Side-chain replacements in a nanobody designed against CbpM

The starting design was a 115-residue nanobody modelled against a mostly helical surface of the chaperone modulatory protein CbpM.

Target sequence: MIEHFSEEEVITTITRLSRDQLVRFIEAEFVRPDRSETGYVFRRIDIARLELLCDLSFDLDLDETALGVVISLIDQLHTAHQERLAIERAIQALPADVHARILESLNAS

Starting nanobody: QLQLVESGGGLVQAGGSMRLSCAASRNINPPQWGWHRQAPGKQRELVAKIIFRAPLVADSVKGRFTISRDNTKNTVYLQMNSLKVEDTAVYYCAARLLSDMLWYWGQGTQVTVSS

Modelled complex:
Amino acid sequence: MIEHFSEEEVITTITRLSRDQLVRFIEAEFVRPDRSETGYVFRRIDIARLELLCDLSFDLDLDETALGVVISLIDQLHTAHQERLAIERAIQALPADVHARILESLNAS
Amino acid sequence: QLQLVESGGGLVQAGGSMRLSCAASRNINPPQWGWHRQAPGKQRELVAKIIFRAPLVADSVKGRFTISRDNTKNTVYLQMNSLKVEDTAVYYCAARLLSDMLWYWGQGTQVTVSS
Repeated sequence: MIEHFSEEEVITTITRLSRDQLVRFIEAEFVRPDRSETGYVFRRIDIARLELLCDLSFDLDLDETALGVVISLIDQLHTAHQERLAIERAIQALPADVHARILESLNAS
Repeated sequence: QLQLVESGGGLVQAGGSMRLSCAASRNINPPQWGWHRQAPGKQRELVAKIIFRAPLVADSVKGRFTISRDNTKNTVYLQMNSLKVEDTAVYYCAARLLSDMLWYWGQGTQVTVSS
């Protein structure tokens, strides 16, 4: 079951997060919740992202510009990681001898 | 299957020092590590966290505890100095993974500080 959270549940769960700050994070596209007829719908991953944003903003005193840079870099790293996993899955579908040769080539570099 | 394994806990006299370690079963290089503790009858509380290279400690242990990480060993450390009986608790390590941004937890290690 995928947990869904309303805006009010988010504010209750993340006590350091004000409603005004949540709106600013959404407007800056630091978090992208789904939209329903009753308002924003947040998933568990969105809660985790908001917790990170609060850590960076409040604990490290990063301003909105720095938050944007950090979040952009994290998103790029996540994308690169997903691409690497996709490549690994494609390699695993190859015959074992081809897979072994690829691993040898990577280690020789 | 990711596993976080704490080690280094045990019995120590007040005023003493102890170093906890937490190793990940695979290379994760996470954005954040944390140490939490739970004393009997109390809620689990944050003790220290490290956000990338920036360490932070709870006020209750500031000046006594230090968090550090070794990315080559997939390990986070908690150095605890000037230990007090009040520091007695089960200590849990946690890591927030880059892959899903979710927190993953170890099973905990007991630290007992005797007077």

Residues are numbered sequentially along each chain, not by an antibody scheme. The nanobody's CDR1 and CDR2 loops met the target's acidic Asp55 and Asp59, and CDR2 also rested on target Leu60 and Ile74. CDR3 reached from target Ala48, Glu51 and Leu52 across to Leu77 and His78. All structures and binding outcomes here were computed, not measured. Each step changed the nanobody, starting from the best design so far.

Step 1. Phenylalanine 52 was changed to isoleucine, arginine 96 to asparagine and methionine 101 to tyrosine. Phe52 had touched target Ile74, and Met101 target Leu52 and Ile74, while Arg96 had contacted target Ala48 and Leu52 and formed a salt bridge with Glu51. Predicted binding was weaker. The variant could not be placed reliably, so no single replacement could be blamed.

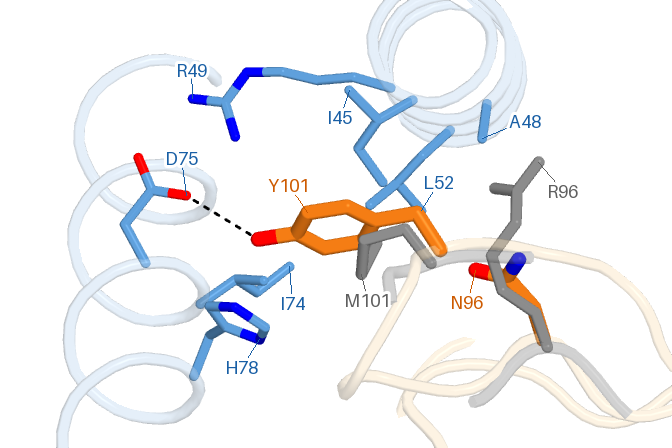
Methionine 101 to tyrosine and arginine 96 to asparagine near target Ala48, Leu52 and Ile74, with old side chains gray, new ones orange and target residues blue. Here and below, any dashes link polar atoms that lie close in one sampled model; a bond that most other predictions lack is treated as absent in the text.

Step 2. Leucine 98, which lay against target Leu77 and hydrogen-bonded through its backbone to target His78, was changed to proline. This weakened predicted binding and left the pose uncertain. Proline restricts the backbone and lacks an amide hydrogen, which may have disturbed this part of CDR3.

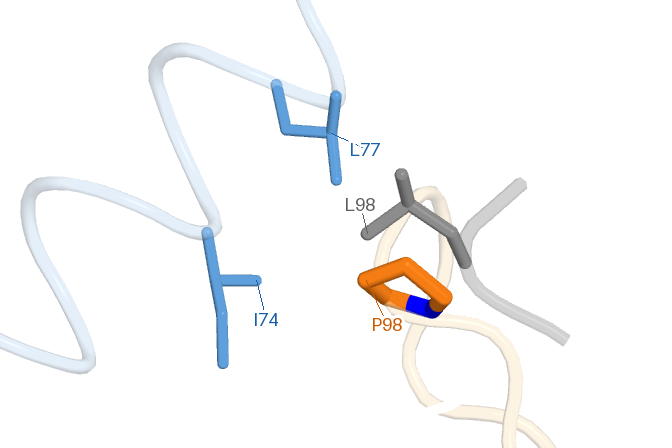
Leucine 98 to proline, beside target Ile74 and Leu77.

Step 3. In CDR3, leucine 98 was changed to histidine, leucine 102 to asparagine and tryptophan 103 to phenylalanine. Leu98 had engaged target Leu77 and His78, whereas Leu102 had only grazed target Arg44 and Ala48, and Trp103 target Glu51. The variant was predicted to bind more weakly. No dependable pose emerged, though exchanging leucines for polar residues may have cost hydrophobic contact.

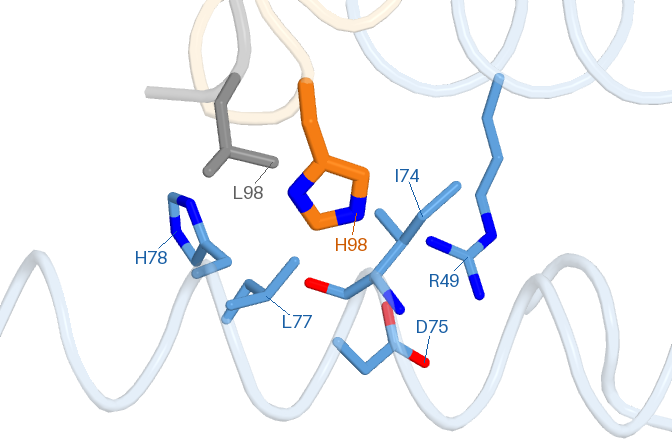
Leucine 98 to histidine, with the variant laid onto the earlier pose, near target Ile74, Leu77 and His78.

Step 4. Leucine 56 was changed to glycine, leucine 98 to isoleucine and aspartate 100 to arginine. Leu56 in CDR2 had rested on target Asp59 and Leu98 on target Leu77, while Asp100 had brushed target Ile45. Predicted binding weakened. Without a trustworthy model of the complex, the cause remained unresolved.

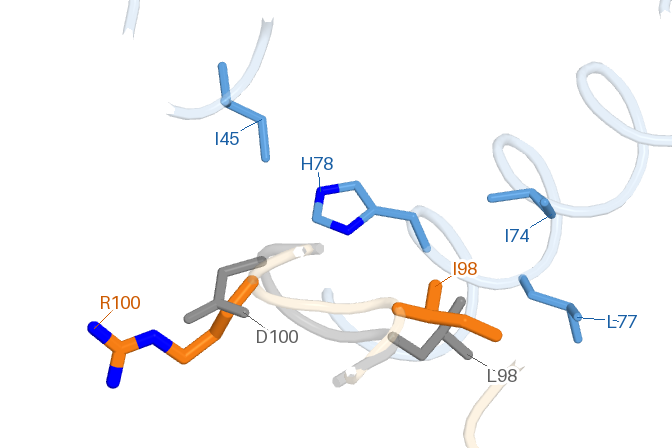
Leucine 98 to isoleucine and aspartate 100 to arginine, with target Ile45, Ile74, Leu77 and His78.

Step 5. Serine 99 in CDR3, whose backbone hydrogen-bonded to target His78, was changed to valine. Predicted binding was about the same, and the starting design was retained. Val99 kept the bond and packed against target Leu77 and His81. Its CDR3 neighbours also gained contacts, but CDR2 lost some with target Ile74 and Leu60, perhaps cancelling the benefit.

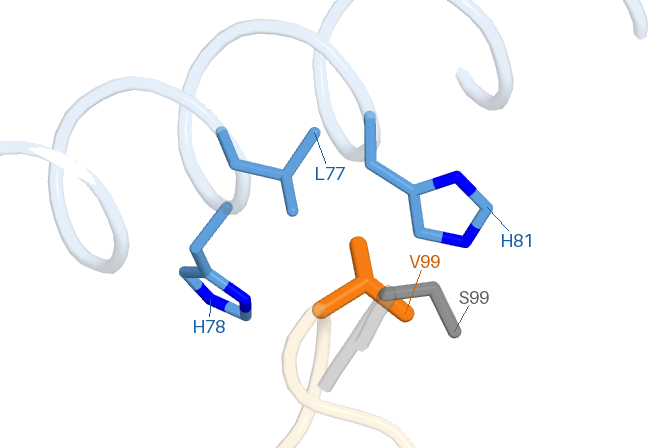
Serine 99 to valine, with the old binder laid onto the new pose, near target Leu77, His78 and His81.

Step 6. Proline 31 in CDR1, which had no consistent contact with the target, was changed to isoleucine. Predicted binding was stronger, and this became the best design so far. Ile31 reached target Leu52, and the added hydrophobic packing probably outweighed a lost contact between nanobody Ala54 and target Leu60.

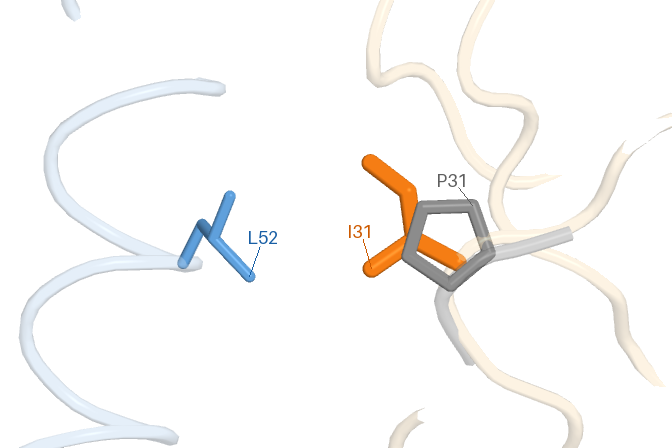
Proline 31 to isoleucine, beside target Leu52.

Step 7. Glutamine 32 in CDR1, a hydrogen-bond partner of target Asp55, was changed to lysine. The result was weaker predicted binding. Lys32 formed a salt bridge with Asp55, but nanobody Ile31 and Arg96 both lost their packing against target Leu52. The longer, charged side chain may have gained its pairing at its neighbours' expense.

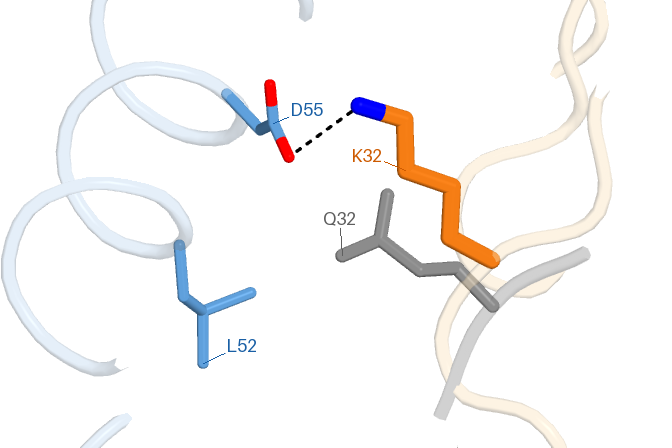
Glutamine 32 to lysine, with target Leu52 and Asp55.

Step 8. Alanine 54 in CDR2, in marginal contact with target Leu60, was changed to valine. Predicted binding was essentially unchanged, so alanine stayed. Val54 did settle against Leu60, suggesting that this contact contributed little.

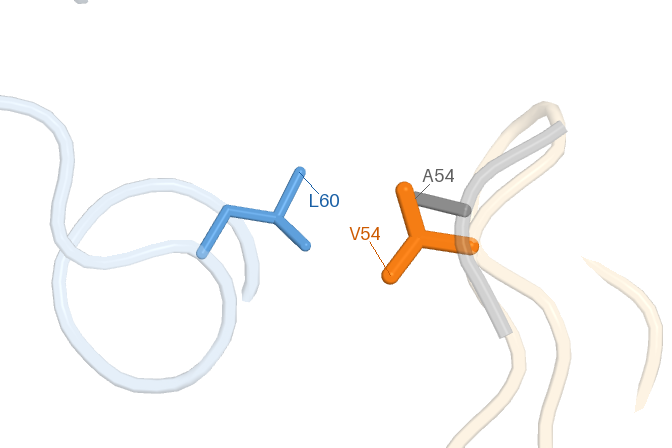
Alanine 54 to valine, beside target Leu60.

Step 9. Glutamine 32 was changed to lysine and isoleucine 51 to leucine. Gln32 had hydrogen-bonded to target Asp55, and Ile51 in CDR2 had lain against target Asp55 and Leu60. Binding was predicted to be weaker, and no reliable pose was found. Lysine alone had already been unfavorable, so the effect of Leu51 was unclear.

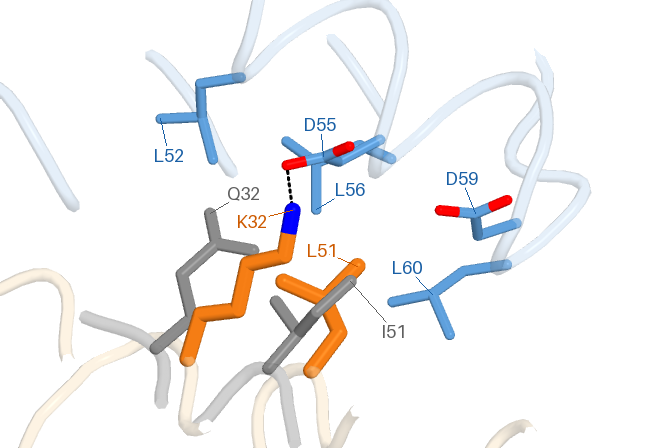
Isoleucine 51 to leucine and glutamine 32 to lysine, near target Asp55, Leu56 and Leu60.

Step 10. Arginine 96 in CDR3 was changed to lysine. In the best design so far, it had packed against target Glu51 and Leu52 and formed salt bridges with Glu51 and Asp55. Despite the conserved charge, predicted binding was weaker. Lys96 made only a hydrogen bond to the backbone of target Ala48, so lost packing and an unpaired charge were plausible causes.

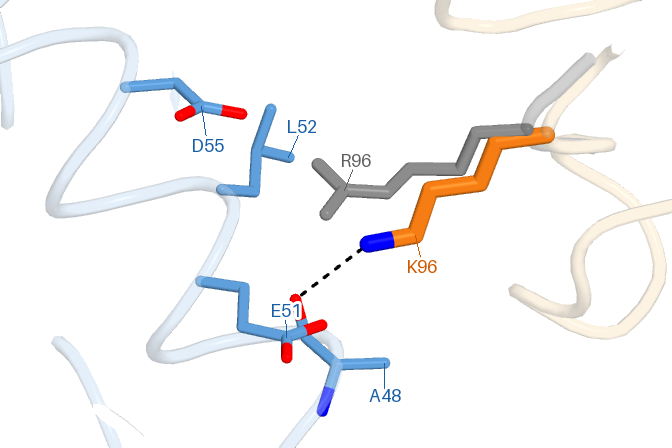
Arginine 96 to lysine, among target Ala48, Glu51, Leu52 and Asp55.

Step 11. Lysine 49 was changed to tyrosine, leucine 56 to valine and methionine 101 to tryptophan. Lys49 in CDR2 had paired with target Asp55 and Asp59 but sat near the like charge of target Arg16. Nanobody Leu56 had touched target Asp59, and Met101 target Leu52. Predicted binding strengthened, and all three replacements were carried forward. Tyr49 packed against both aspartates and hydrogen-bonded to Asp59, Val56 met target Asp59 and Leu60, and Trp101 spread across target Ile45, Ala48, Arg49, Leu52, Ile71 and Ile74. Reduced repulsion and broader packing may both have helped, but their shares could not be separated.

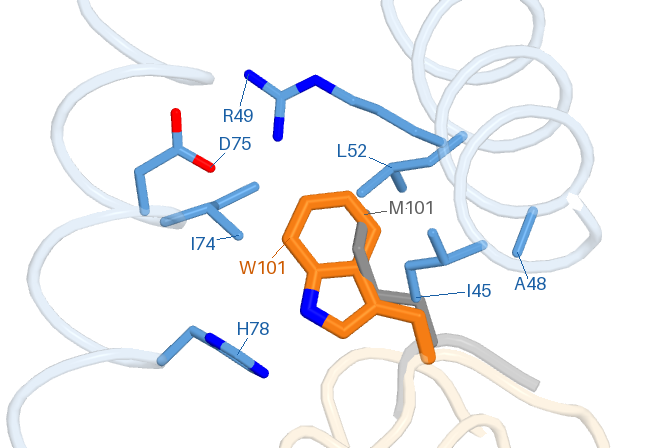
Methionine 101 to tryptophan, among target Ile45, Ala48, Arg49, Leu52 and Ile74.

Step 12. Arginine 96, by then touching target Leu52, hydrogen-bonded to the Ala48 backbone and paired with Asp55, was changed to phenylalanine. Predicted binding was far weaker. Phe96 packed against target Ala48 and Leu52 without either polar bond, while nanobody Phe52, Ala54 and Leu98 lost contacts and others gained them. The bulky, rigid ring may have shifted how the loops sat.

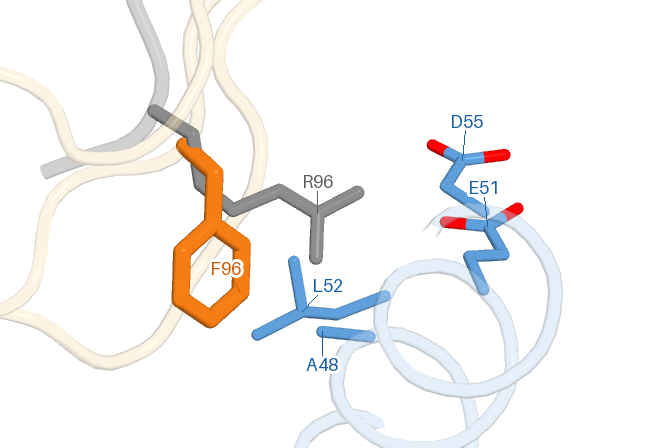
Arginine 96 to phenylalanine, with target Ala48, Glu51, Leu52 and Asp55.

Step 13. Arginine 96 and tryptophan 101 were both changed to leucine. Arg96 had engaged target Ala48, Leu52 and Asp55, and Trp101 had covered the patch around target Ile45, Leu52 and Ile74. The pair gave stronger predicted binding and was kept. Leu96 rested on target Leu52, and Leu101 on target Ile45 and His78. Nanobody Ile31, Leu102 and Trp103 gained packing against target Ile74, Ile45 and Ala48, respectively. Smaller side chains may have let these residues approach, although neither replacement was tested alone.

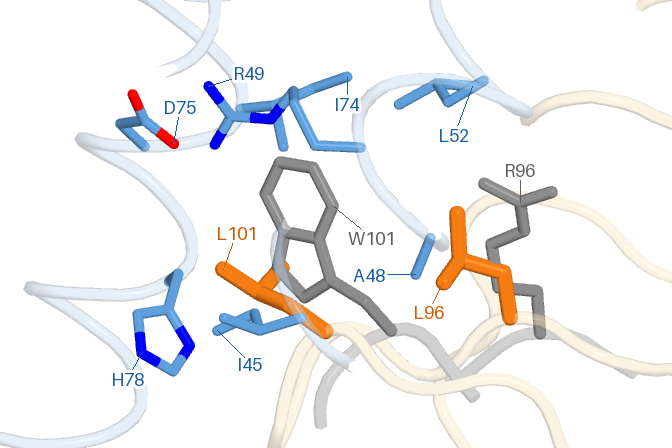
Tryptophan 101 to leucine and arginine 96 to leucine, near target Ile45, Leu52 and His78.

Step 14. Glutamine 32, still hydrogen-bonded to target Asp55, was changed to lysine in this new background. Predicted binding became much weaker. The salt bridge formed again, but packing was lost between Tyr49 and target Asp59, Leu96 and target Leu52, and Leu98 and target His78. As in step 7, lysine appeared to unsettle the surrounding interface.

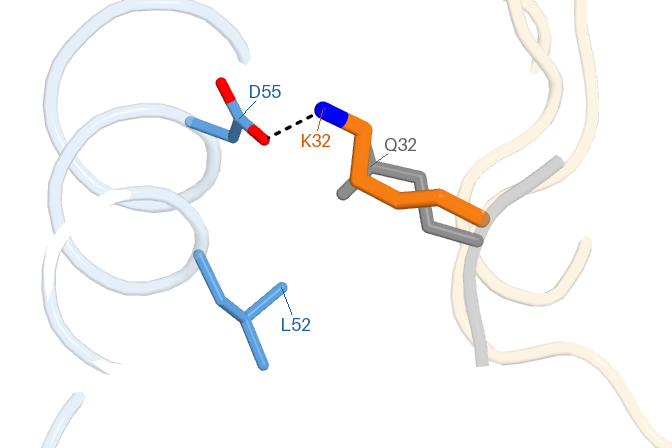
Glutamine 32 to lysine, beside target Leu52 and Asp55.

Step 15. Tyrosine 49 was changed to valine, leucine 101 to phenylalanine and leucine 102 to tyrosine. Tyr49 had contacted target Asp55 and Asp59, Leu101 target Ile45 and His78, and Leu102 target Arg44 and Ile45. Together they made predicted binding far weaker. Val49 held no lasting contact, Phe101 met target Ile45, Arg49 and Ile74, and Tyr102 retained only Arg44. Losing the tyrosine's hold on the aspartates was a plausible cause, but the CDR3 replacements may also have contributed.

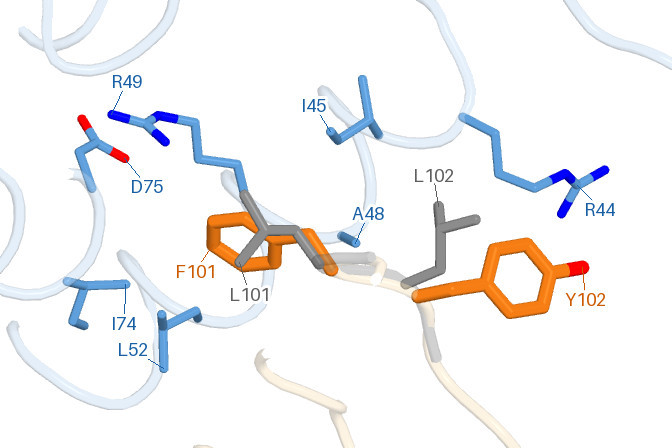
Leucine 101 to phenylalanine and leucine 102 to tyrosine, near target Arg44, Ile45, Arg49 and Ile74.

Step 16. Aspartate 100 in CDR3, which only skimmed target Ile45 and His78, was changed to glutamine. Weaker binding was predicted. Gln100 remained in faint contact with Ile45, and the contacts did not explain the difference.

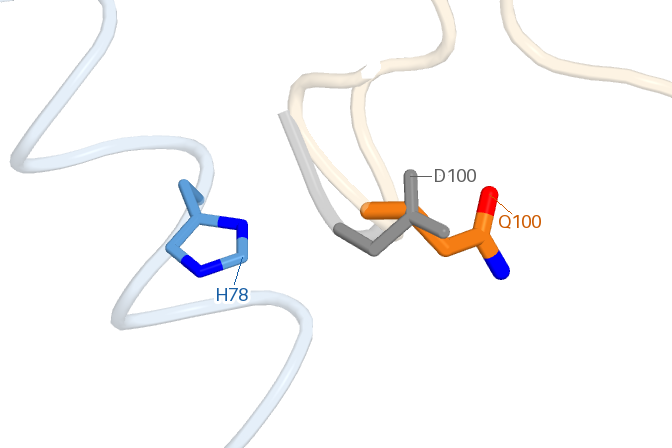
Aspartate 100 to glutamine, beside target His78.

Step 17. Leucine 98, packed against target Leu77 and His78, was changed to threonine. The replacement weakened predicted binding. Thr98 preserved the backbone hydrogen bond to His78 but lost the packing, probably because its short, polar side chain could not cover the same surface.

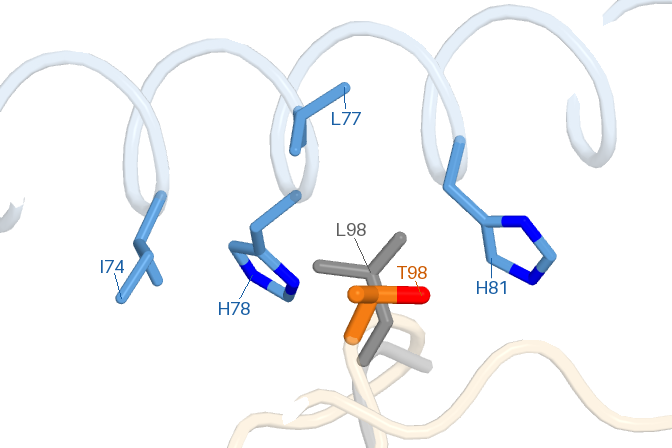
Leucine 98 to threonine, with target Ile74, Leu77, His78 and His81.

Step 18. Leucine 101, in contact with target Ile45 and His78, was changed to isoleucine. Predicted binding was much weaker. Ile101 kept the contact with His78 but lost Ile45. Branching nearer the backbone may have fitted poorly, though this small change in contacts only partly explained so large an effect.

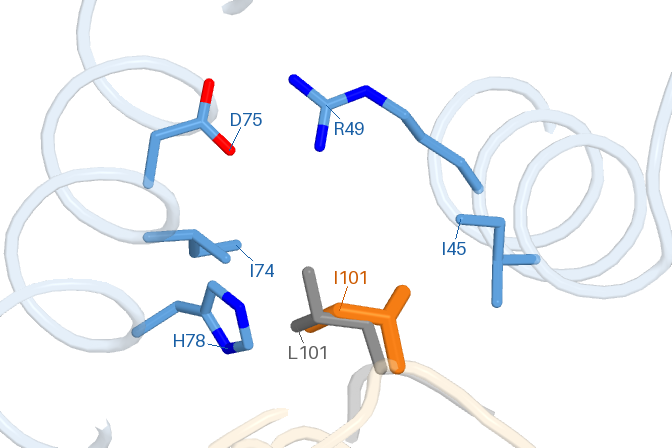
Leucine 101 to isoleucine, near target Ile45, Ile74 and His78.

The best design overall came from step 13 and differed from the start in carrying Ile31, Tyr49, Val56, Leu96 and Leu101. Its predicted binding was far stronger than the starting design's, and its interface was modelled with moderate confidence.

Final nanobody: QLQLVESGGGLVQAGGSMRLSCAASRNINPIQWGWHRQAPGKQRELVAYIIFRAPVVADSVKGRFTISRDNTKNTVYLQMNSLKVEDTAVYYCAALLLSDLLWYWGQGTQVTVSS

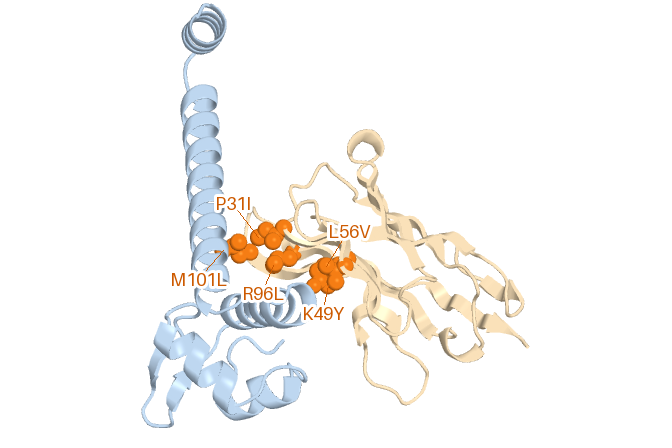
The whole final complex, with the target pale blue, the nanobody pale orange and side chains that differ from the start as orange spheres.

Against CbpM, the predictions favored aliphatic side chains of moderate size on the hydrophobic helical surface: Ile31 on target Leu52 and Ile74, Leu96 on target Leu52, Leu98 on target Leu77 and His78, and Leu101 and Leu102 on target Ile45. At target Asp55 and Asp59, they favored the neutral hydrogen-bonding residues Gln32 and Tyr49. Nanobody Ile51, Phe52, Val56 and Trp103 supplied further packing, and the backbone at positions 98 and 99 hydrogen-bonded to target His78. Support for Tyr49, Val56 and Leu96 came only from combined replacements.

The predictions disfavored lysine at nanobody position 32, lysine or phenylalanine at 96, proline or threonine at 98, glutamine in place of Asp100, and isoleucine at 101. Valine at 54 or 99 brought no net gain. Overall, they favored side chains that preserved their neighbours' packing over those that added a salt bridge at its expense.